Student: The target is a bacterial TIGR02450 family Trp-rich protein: MIHRKKLLRSKWTAINPQNKEKHFIVTQCFKEKGDKIKTVKLEAVYSKKSSFIEWSELQDNEKWLQGWQ

The starting binder is a nanobody: QVQLVESGGGSVQAGGSLRLSCAASGRTSSLRLMAWFRQAPGKERENVAVILIRSGFTYYAESVKGRFTISRDNAKNTVYLQMNSLKPEDTAVYYCAATEKLGPGNHLDSFYDYWGQGTQVTVSS

Computed backbone of the complex, before any changes:
Amino acid sequence: MIHRKKLLRSKWTAINPQNKEKHFIVTQCFKEKGDKIKTVKLEAVYSKKSSFIEWSELQDNEKWLQGWQ
Amino acid sequence: QVQLVESGGGSVQAGGSLRLSCAASGRTSSLRLMAWFRQAPGKERENVAVILIRSGFTYYAESVKGRFTISRDNAKNTVYLQMNSLKPEDTAVYYCAATEKLGPGNHLDSFYDYWGQGTQVTVSS
């Protein structure tokens, strides 16, 4: 599990890309009460468009790889 | 089921402002995102803005950043789009959309489960 400071600007690869959006950067992290990150904002490198995703989904190694691969 | 109804569209001169409203009714407590999309004649429907319901965090298409603001009144289950400094290229039918899920692709219309009927915005030069 990546530390919060390392999560911001971290790079991710979607294992099953949609609309040519394979590589992503975390651009914002959103904490809930108790200082735990729950939601992040991902920006797709190809399109420059952003999405909101649950942090727990990024931890799923069957859907996401850390780094651009 | 969730129903969405847009209002507030109309005609305005370039440089003017409009405020769109989207009233949500039905089983709204499960909604995670609401968004505005627009479709100009002969073009594909495109995302304009997204709001994360619980936290109020937002995302904007680059073409509208600094000019448009999405907001929500949780007590009224209503989302707004304040459109300032309007340009003729903003002319489109504007749609409200909502979904119960998070995930990549919030900018794609296929991500959203519920849609309004659309409201016309016309900006003349």
């Amino acid at each position: 599990m990546i530390h919060r400071k390392k999560l911001l600007r971290s790079k991710w690869t979607a294992i099953n890309p949609q609309n040519k959006e394979k590589h992503f950067i975390v651009t914002q992290c959103f904490k809930e009460k108790g200082d735990k990150i729950k939601t992040v904002k991902l920006e797709a490198v190809y399109s420059k468009k952003s999405s909101f995703i649950e942090w727990s989904e990024l931890q799923d190694n069957e859907k996401w790889l850390q780094g651009w691969q | 089921q969730v129903q969405l109804v847009e209002s507030g569209g109309g005609s305005v001169q370039a440089g003017g402002s409009l405020r769109l409203s989207c009233a949500a009714s039905g089983r709204t407590s499960s909604l995670r995102l609401m968004a505005w999309f627009r479709q100009a004649p002969g073009k594909e429907r495109e995302n304009v803005a997204v709001i994360l319901i619980r936290s109020g965090f937002t995302y904007y298409a680059e073409s509208v950043k600094g000019r448009f603001t999405i907001s929500r009144d949780n007590a009224k289950n209503t989302v707004y789009l304040q459109m300032n400094s309007l340009k003729p290229e903003d002319t489109a039918v504007y749609y409200c959309a909502a979904t119960e899920k998070l995930g990549p692709g919030n900018h794609l219309d296929s991500f959203y489960d519920y849609w309004g009927q659309g409201t016309q915005v016309t900006v003349s030069s």

How does it sit?

Tutor: Mainly against the target's strand from Lys49 to Glu54. The binder's Val50, Leu52, Tyr59 and Leu102 surround the target's Phe52, while its Gly103 pairs with that residue's backbone. The binder's Phe57 rests on target Phe30, and its Arg32 forms a salt bridge with target Glu54. Numbering is sequential along each chain, not an antibody scheme. All structures and binding changes here are computed, and none is confirmed by measurement.

Student: What does L52D+Y59R+L108Y do to the binder?

Tutor: It scores above the start and becomes the baseline, the design to beat. Asp52 still touches target Phe52, Arg59 trades Tyr59's broad packing for a hydrogen bond to the backbone of target Ser50, and Tyr108 stays against target Asn19. The binder's Arg32 and Arg54 gain polar contacts with target Thr39 and Glu54, perhaps outweighing hydrogen bonds lost in CDR3. No single mutation can take the credit.

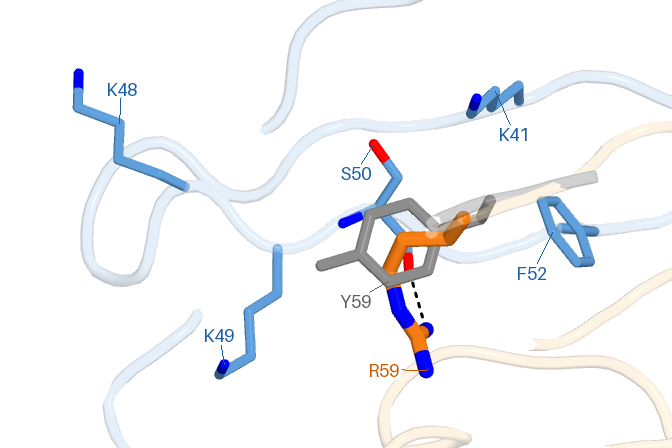
Y59R near target Lys41, Ser50 and Phe52, with the old side chain gray, the new one orange and target residues blue. In every panel, a dashed line is a polar contact in that particular model; only those that persist from model to model count as bonds in the text.

Student: And D52L+R59H+P104R?

Tutor: Predicted binding is about unchanged, so the baseline stays. His59 hydrogen-bonds to target Lys41, Arg104 reaches the backbone of target Asn16, and the CDR3 hydrogen bonds return. But the binder's Arg32 and Arg54 lose their recent gains, which may cancel the benefit.

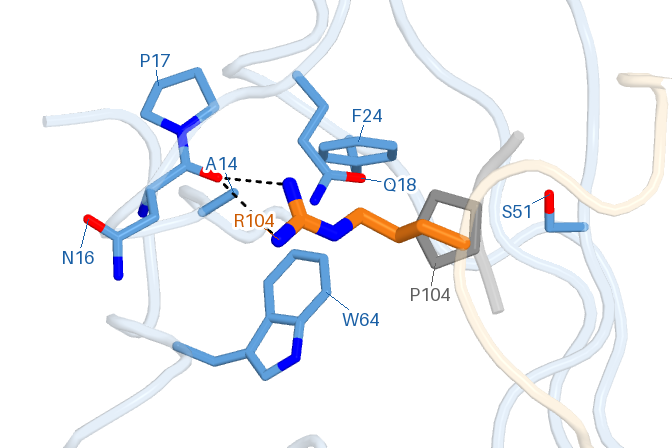
P104R with target Asn16, Phe24 and Trp64.

Student: What about D52L+P104R+N106D?

Tutor: This scores level with the baseline and is not kept. Arg104 lies on target Phe24 and Trp64 as proline did, and Asp106 bonds to the backbone of target Phe52. Leu52 packs more widely, but the same Arg32 and Arg54 contacts vanish from the binder, hinting that Asp52 helps position those arginines.

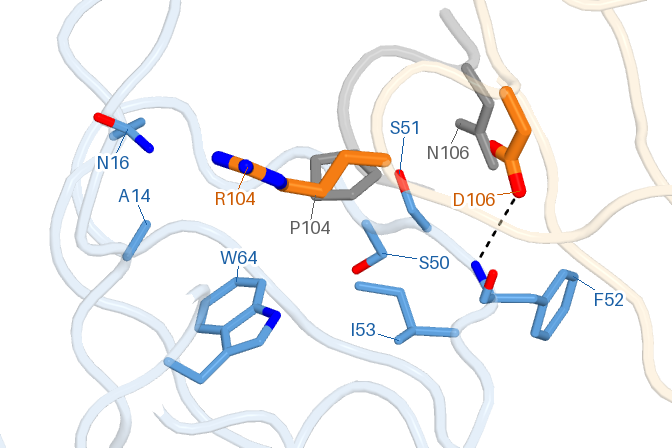
P104R+N106D with target Ser51, Phe52 and Trp64.

Student: How does T58A+R59H+H107R fare?

Tutor: Far below the baseline, with no reliable placement on the target. In the baseline, these positions touch the target's Lys41, Ser50 and Lys49, respectively. Without a trustworthy structure, the contacts cannot explain the drop.

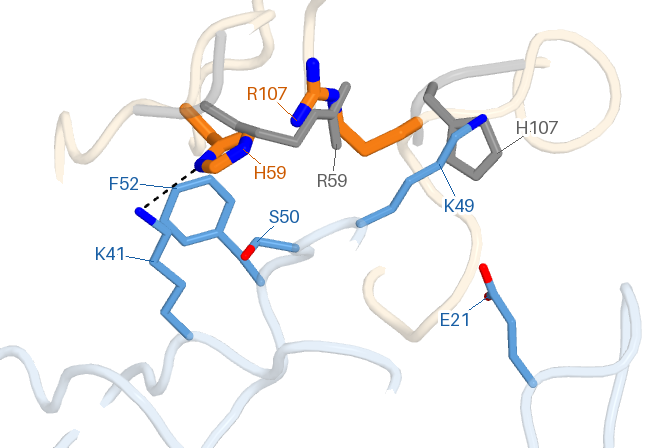
R59H+H107R with target Glu21, Lys49 and Ser50.

Student: And F57Y+P104L+N106F?

Tutor: Predicted binding is much weaker, and the docking is uncertain. The binder's Phe57 had fitted among target Gln28, Cys29, Phe30 and Phe52. An added hydroxyl may not suit that site, though replacing the small, polar Asn106 with a ring beside target Ser51 could also be responsible.

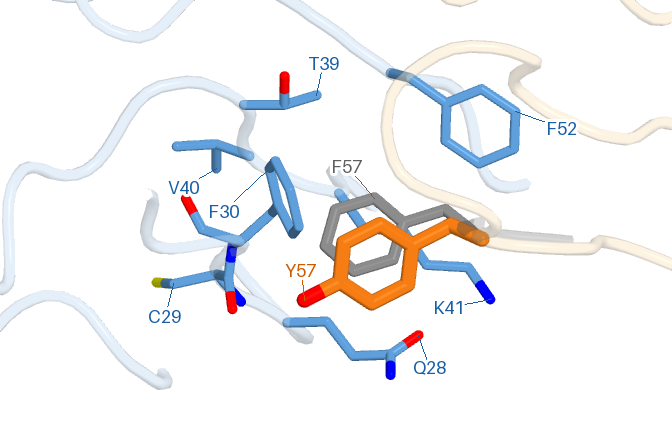
F57Y laid onto the baseline's pose, with target Gln28, Phe30 and Phe52.

Student: What happens with D52L+L102F+H107G?

Tutor: It scores far below, without a dependable pose. Leu52 was tolerated earlier, so suspicion falls on the others. Phe102 may crowd the place where leucine met target Phe52, Ile53 and Glu54, and Gly107 has no side chain to lay against target Lys49.

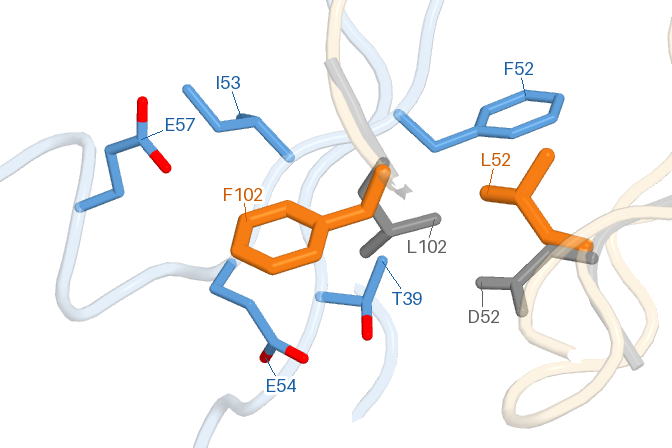
L102F+D52L laid onto the baseline's pose, with target Thr39, Phe52 and Glu54.

Student: And R59Y+H107D?

Tutor: Predicted binding is far weaker, and no convincing complex emerges. Tyr59 removes the arginine that bonded to target Ser50, but the starting design managed with tyrosine. Asp107 is the likelier culprit, since it brings negative charge near target Glu21.

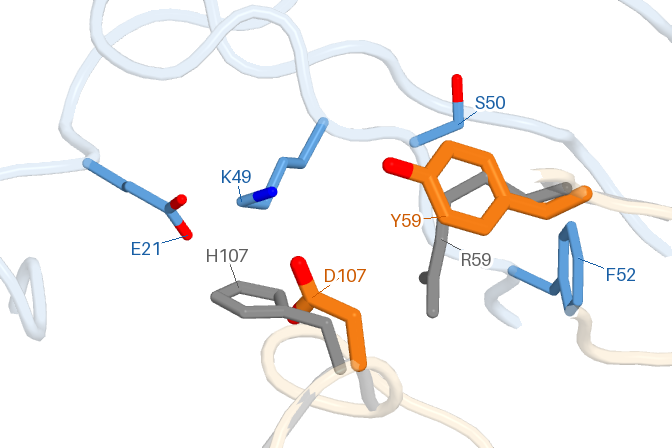
R59Y+H107D laid onto the baseline's pose, with target Glu21, Lys49 and Ser50.

Student: What does F57Y+T58I+L102F give?

Tutor: A score far below the baseline and an unsettled placement. Thr58 held target Lys41 through its backbone, which isoleucine could also do. Tyr57 and Phe102 each appeared in an earlier poorly scoring mutant, so enlarging the side chains around target Phe52 may be the problem.

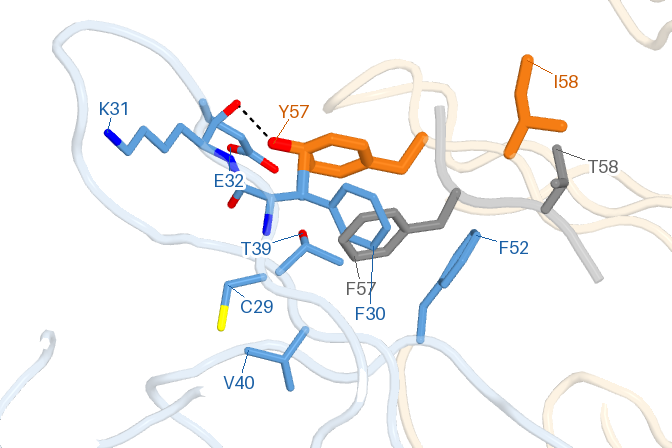
F57Y+T58I with target Phe30, Thr39 and Phe52.

Student: How about R59H+P104R+H107R?

Tutor: Predicted binding is much stronger, and this becomes the baseline. Where His107 only touched target Lys49, Arg107 adds a salt bridge to target Glu21 and a bond to the backbone of target Ser50. His59 keeps its predecessor's bond to that backbone and packs against target Phe52. Arg104 reaches target Asn16 while still covering Phe24 and Trp64. Each mutation appeared earlier without a gain, so the combination seems to matter.

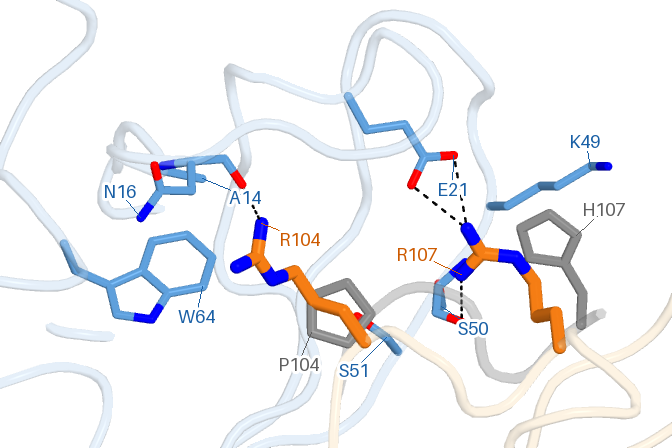
P104R+H107R with target Asn16, Glu21, Lys49 and Trp64.

Student: And F57G+T58A?

Tutor: It scores far below the new baseline. Ala58 preserves the backbone bond to target Lys41, but Gly57 only grazes target Phe30 and Phe52, where the ring had covered a broad patch. Losing that buried surface is the likely cost.

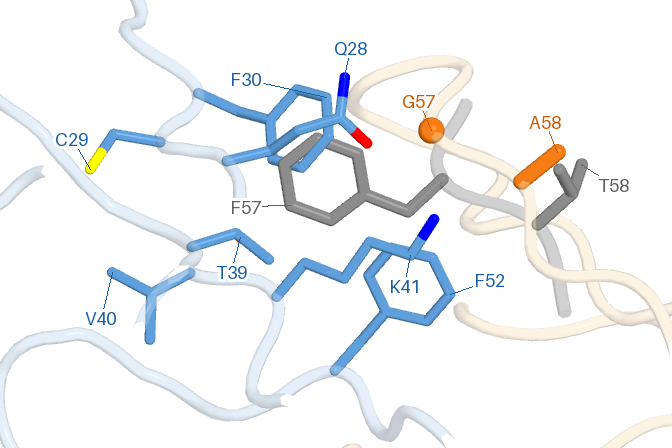
F57G+T58A with target Phe30, Lys41 and Phe52.

Student: What about T58A+N106D?

Tutor: This scores above the baseline and replaces it. Ala58 again keeps the bond to target Lys41, which supports blaming Gly57 for the previous drop. Asp106 bonds to the backbone of target Phe52 instead of Ser50. The binder's Asp52 gains a hydrogen bond to target Thr39, though its Ser55 and Phe57 lose touch with that residue. Either mutation could account for the gain.

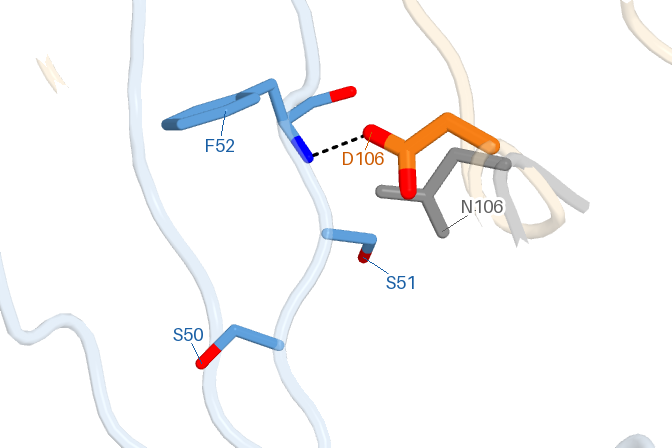
N106D with target Ser50, Ser51 and Phe52.

Student: How does L33W+D52T+H59V do?

Tutor: Predicted binding is far weaker, with no credible docked structure. The binder's Leu33, Asp52 and His59 all touched target Phe52. Tryptophan may overfill that space, while valine cannot reproduce histidine's side-chain hydrogen bond to target Ser50.

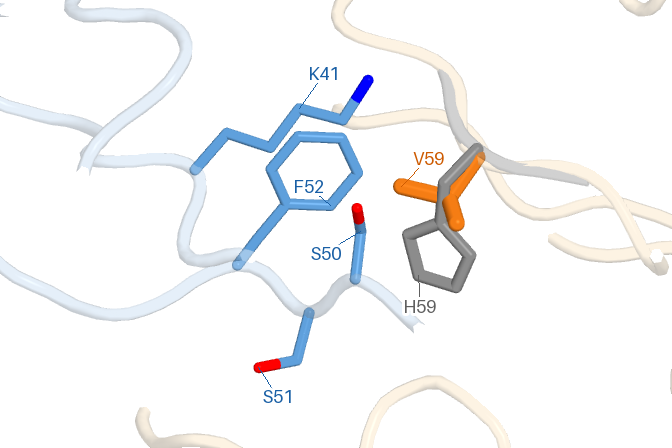
H59V laid onto the baseline's pose, with target Ser50, Ser51 and Phe52.

Student: And A58W+R104L+R107K?

Tutor: It lands far below the baseline, although the main contacts survive. Trp58 keeps the backbone bond to target Lys41, Leu104 covers target Phe24 and Trp64, and Lys107 still pairs with target Glu21. The binder's Arg54 and His59 lose a little packing, but the contacts hardly explain so large a fall.

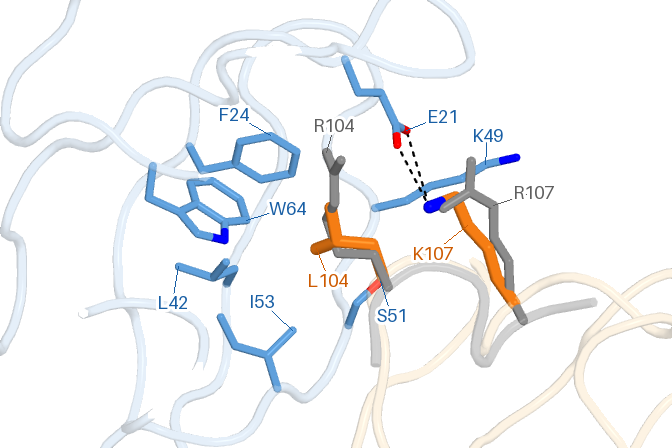
R104L+R107K with target Glu21, Phe24, Lys49 and Trp64.

Student: What comes of L33K+L102F?

Tutor: Much weaker predicted binding, and an unreliable pose. Both of these binder leucines had packed against target Phe52. Lysine may bury a charge there, and Phe102 again accompanies a large drop, though its effect is not isolated.

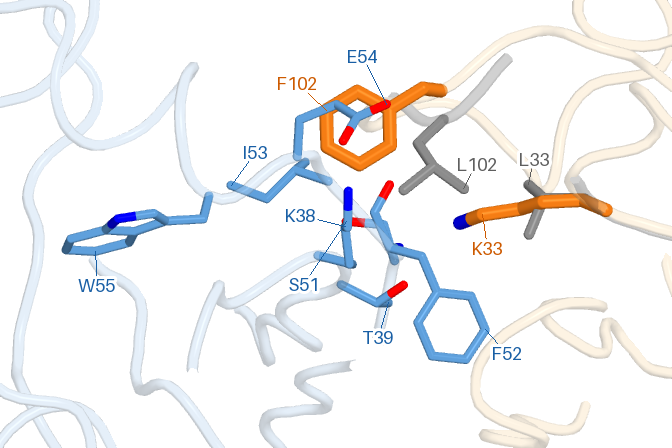
L102F+L33K laid onto the baseline's pose, with target Thr39, Phe52 and Glu54.

Student: And G103L+R107G?

Tutor: The mutant scores far below the baseline. Leu103 keeps the backbone pairing with target Phe52 and adds contact with target Glu57. Gly107, however, gives up target Glu21 and Lys49, and the binder's Arg104 slips off target Phe24. The missing salt bridge is a plausible cause.

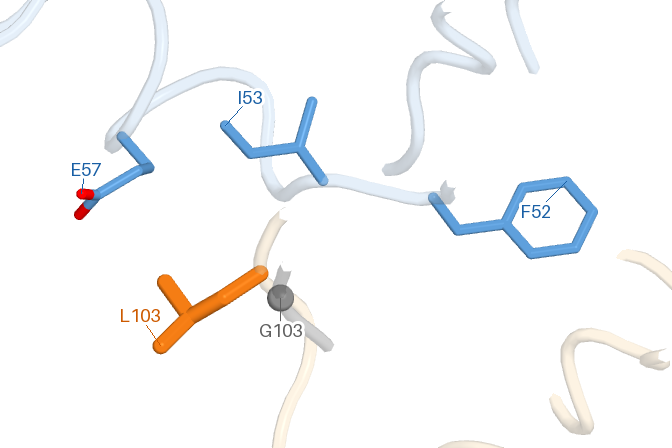
G103L with target Phe52, Ile53 and Glu57.

Student: How about D52E+G103F+R104L?

Tutor: Predicted binding is far weaker. Phe103 loses the backbone pairing with target Phe52 and makes only glancing contact, suggesting that the ring does not fit. The longer Glu52 drops the hydrogen bond to target Thr39, while Leu104 retains the packing on target Phe24 and Trp64.

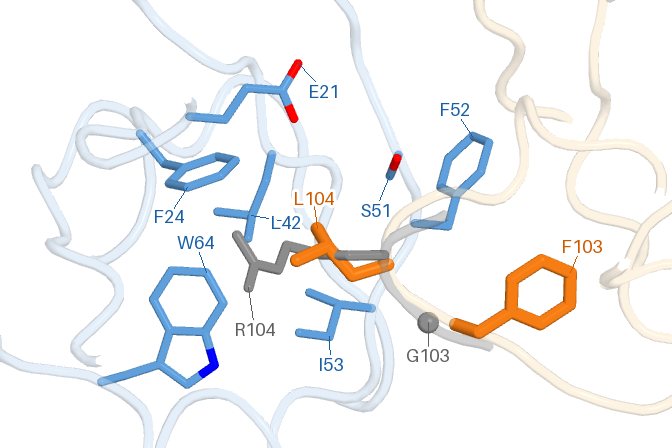
R104L+G103F with target Phe24, Ser51, Phe52 and Trp64.

Student: What does D52E+F57W+L102M do?

Tutor: It scores far below the baseline. Trp57 and Met102 touch the same target residues as their predecessors, but both Glu52 and the binder's Arg32 are left without hydrogen bonds to target Thr39. That loss may matter, as may differences in side-chain shape.

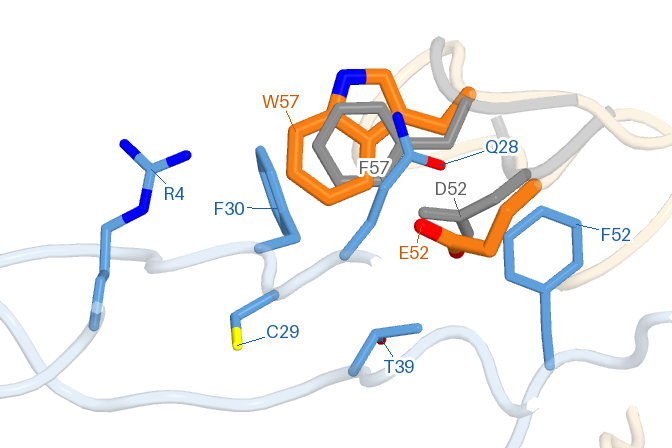
F57W+D52E with target Gln28, Phe30, Thr39 and Phe52.

Student: And A58Q+L102Y+R107D?

Tutor: Predicted binding is much weaker. Gln58 keeps the backbone bond to target Lys41. Tyr102 bonds to target Thr39, apparently displacing the binder's Arg32 and Asp52, and Asp107 pairs with target Lys49 instead of Glu21. The new contacts seem poor substitutes for the old.

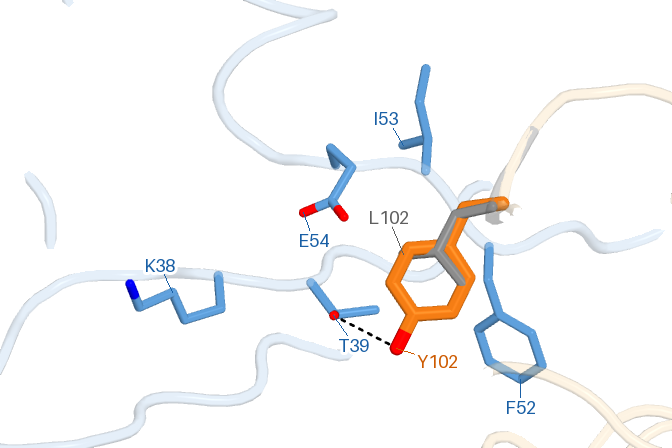
L102Y with target Thr39, Phe52 and Glu54.

Student: Which design comes out best?

Tutor: The baseline reached with T58A+N106D. It scores far above the start, has a confidently modelled interface, and carries L52D+T58A+Y59H+P104R+N106D+H107R+L108Y.

Its sequence is: QVQLVESGGGSVQAGGSLRLSCAASGRTSSLRLMAWFRQAPGKERENVAVIDIRSGFAHYAESVKGRFTISRDNAKNTVYLQMNSLKPEDTAVYYCAATEKLGRGDRYDSFYDYWGQGTQVTVSS

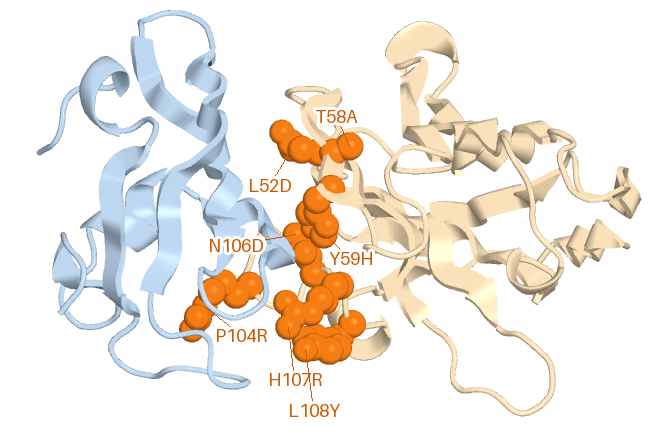
The final complex, with the target pale blue, the binder pale orange and side chains that differ from the start as orange spheres.

Student: So what does this target want from a binder?

Tutor: The predictions favor a close fit around the target's Phe52, supplied by the binder's Leu33, Val50, His59 and Leu102, with its Phe57 spanning target Phe30 and Phe52. Along the target's strand, they favor a small Gly103 for backbone pairing, with His59 and Asp106 as hydrogen-bond partners. Position 58 of the binder bonds through its backbone, so alanine suffices.

Around that core, they favor the binder's Arg107 pairing with target Glu21, its Arg32 pairing with target Glu54, and its short Asp52 joining Arg32 at target Thr39. Its Arg104 lies across target Phe24 and Trp64.

The predictions argue against larger rings or glycine at binder position 57, aromatics at 102, bulk at 103, glutamate at 52, and glycine or aspartate at 107. Every mutant combines several mutations, so these preferences are inferences, and a side chain that helps in one combination may not help in another.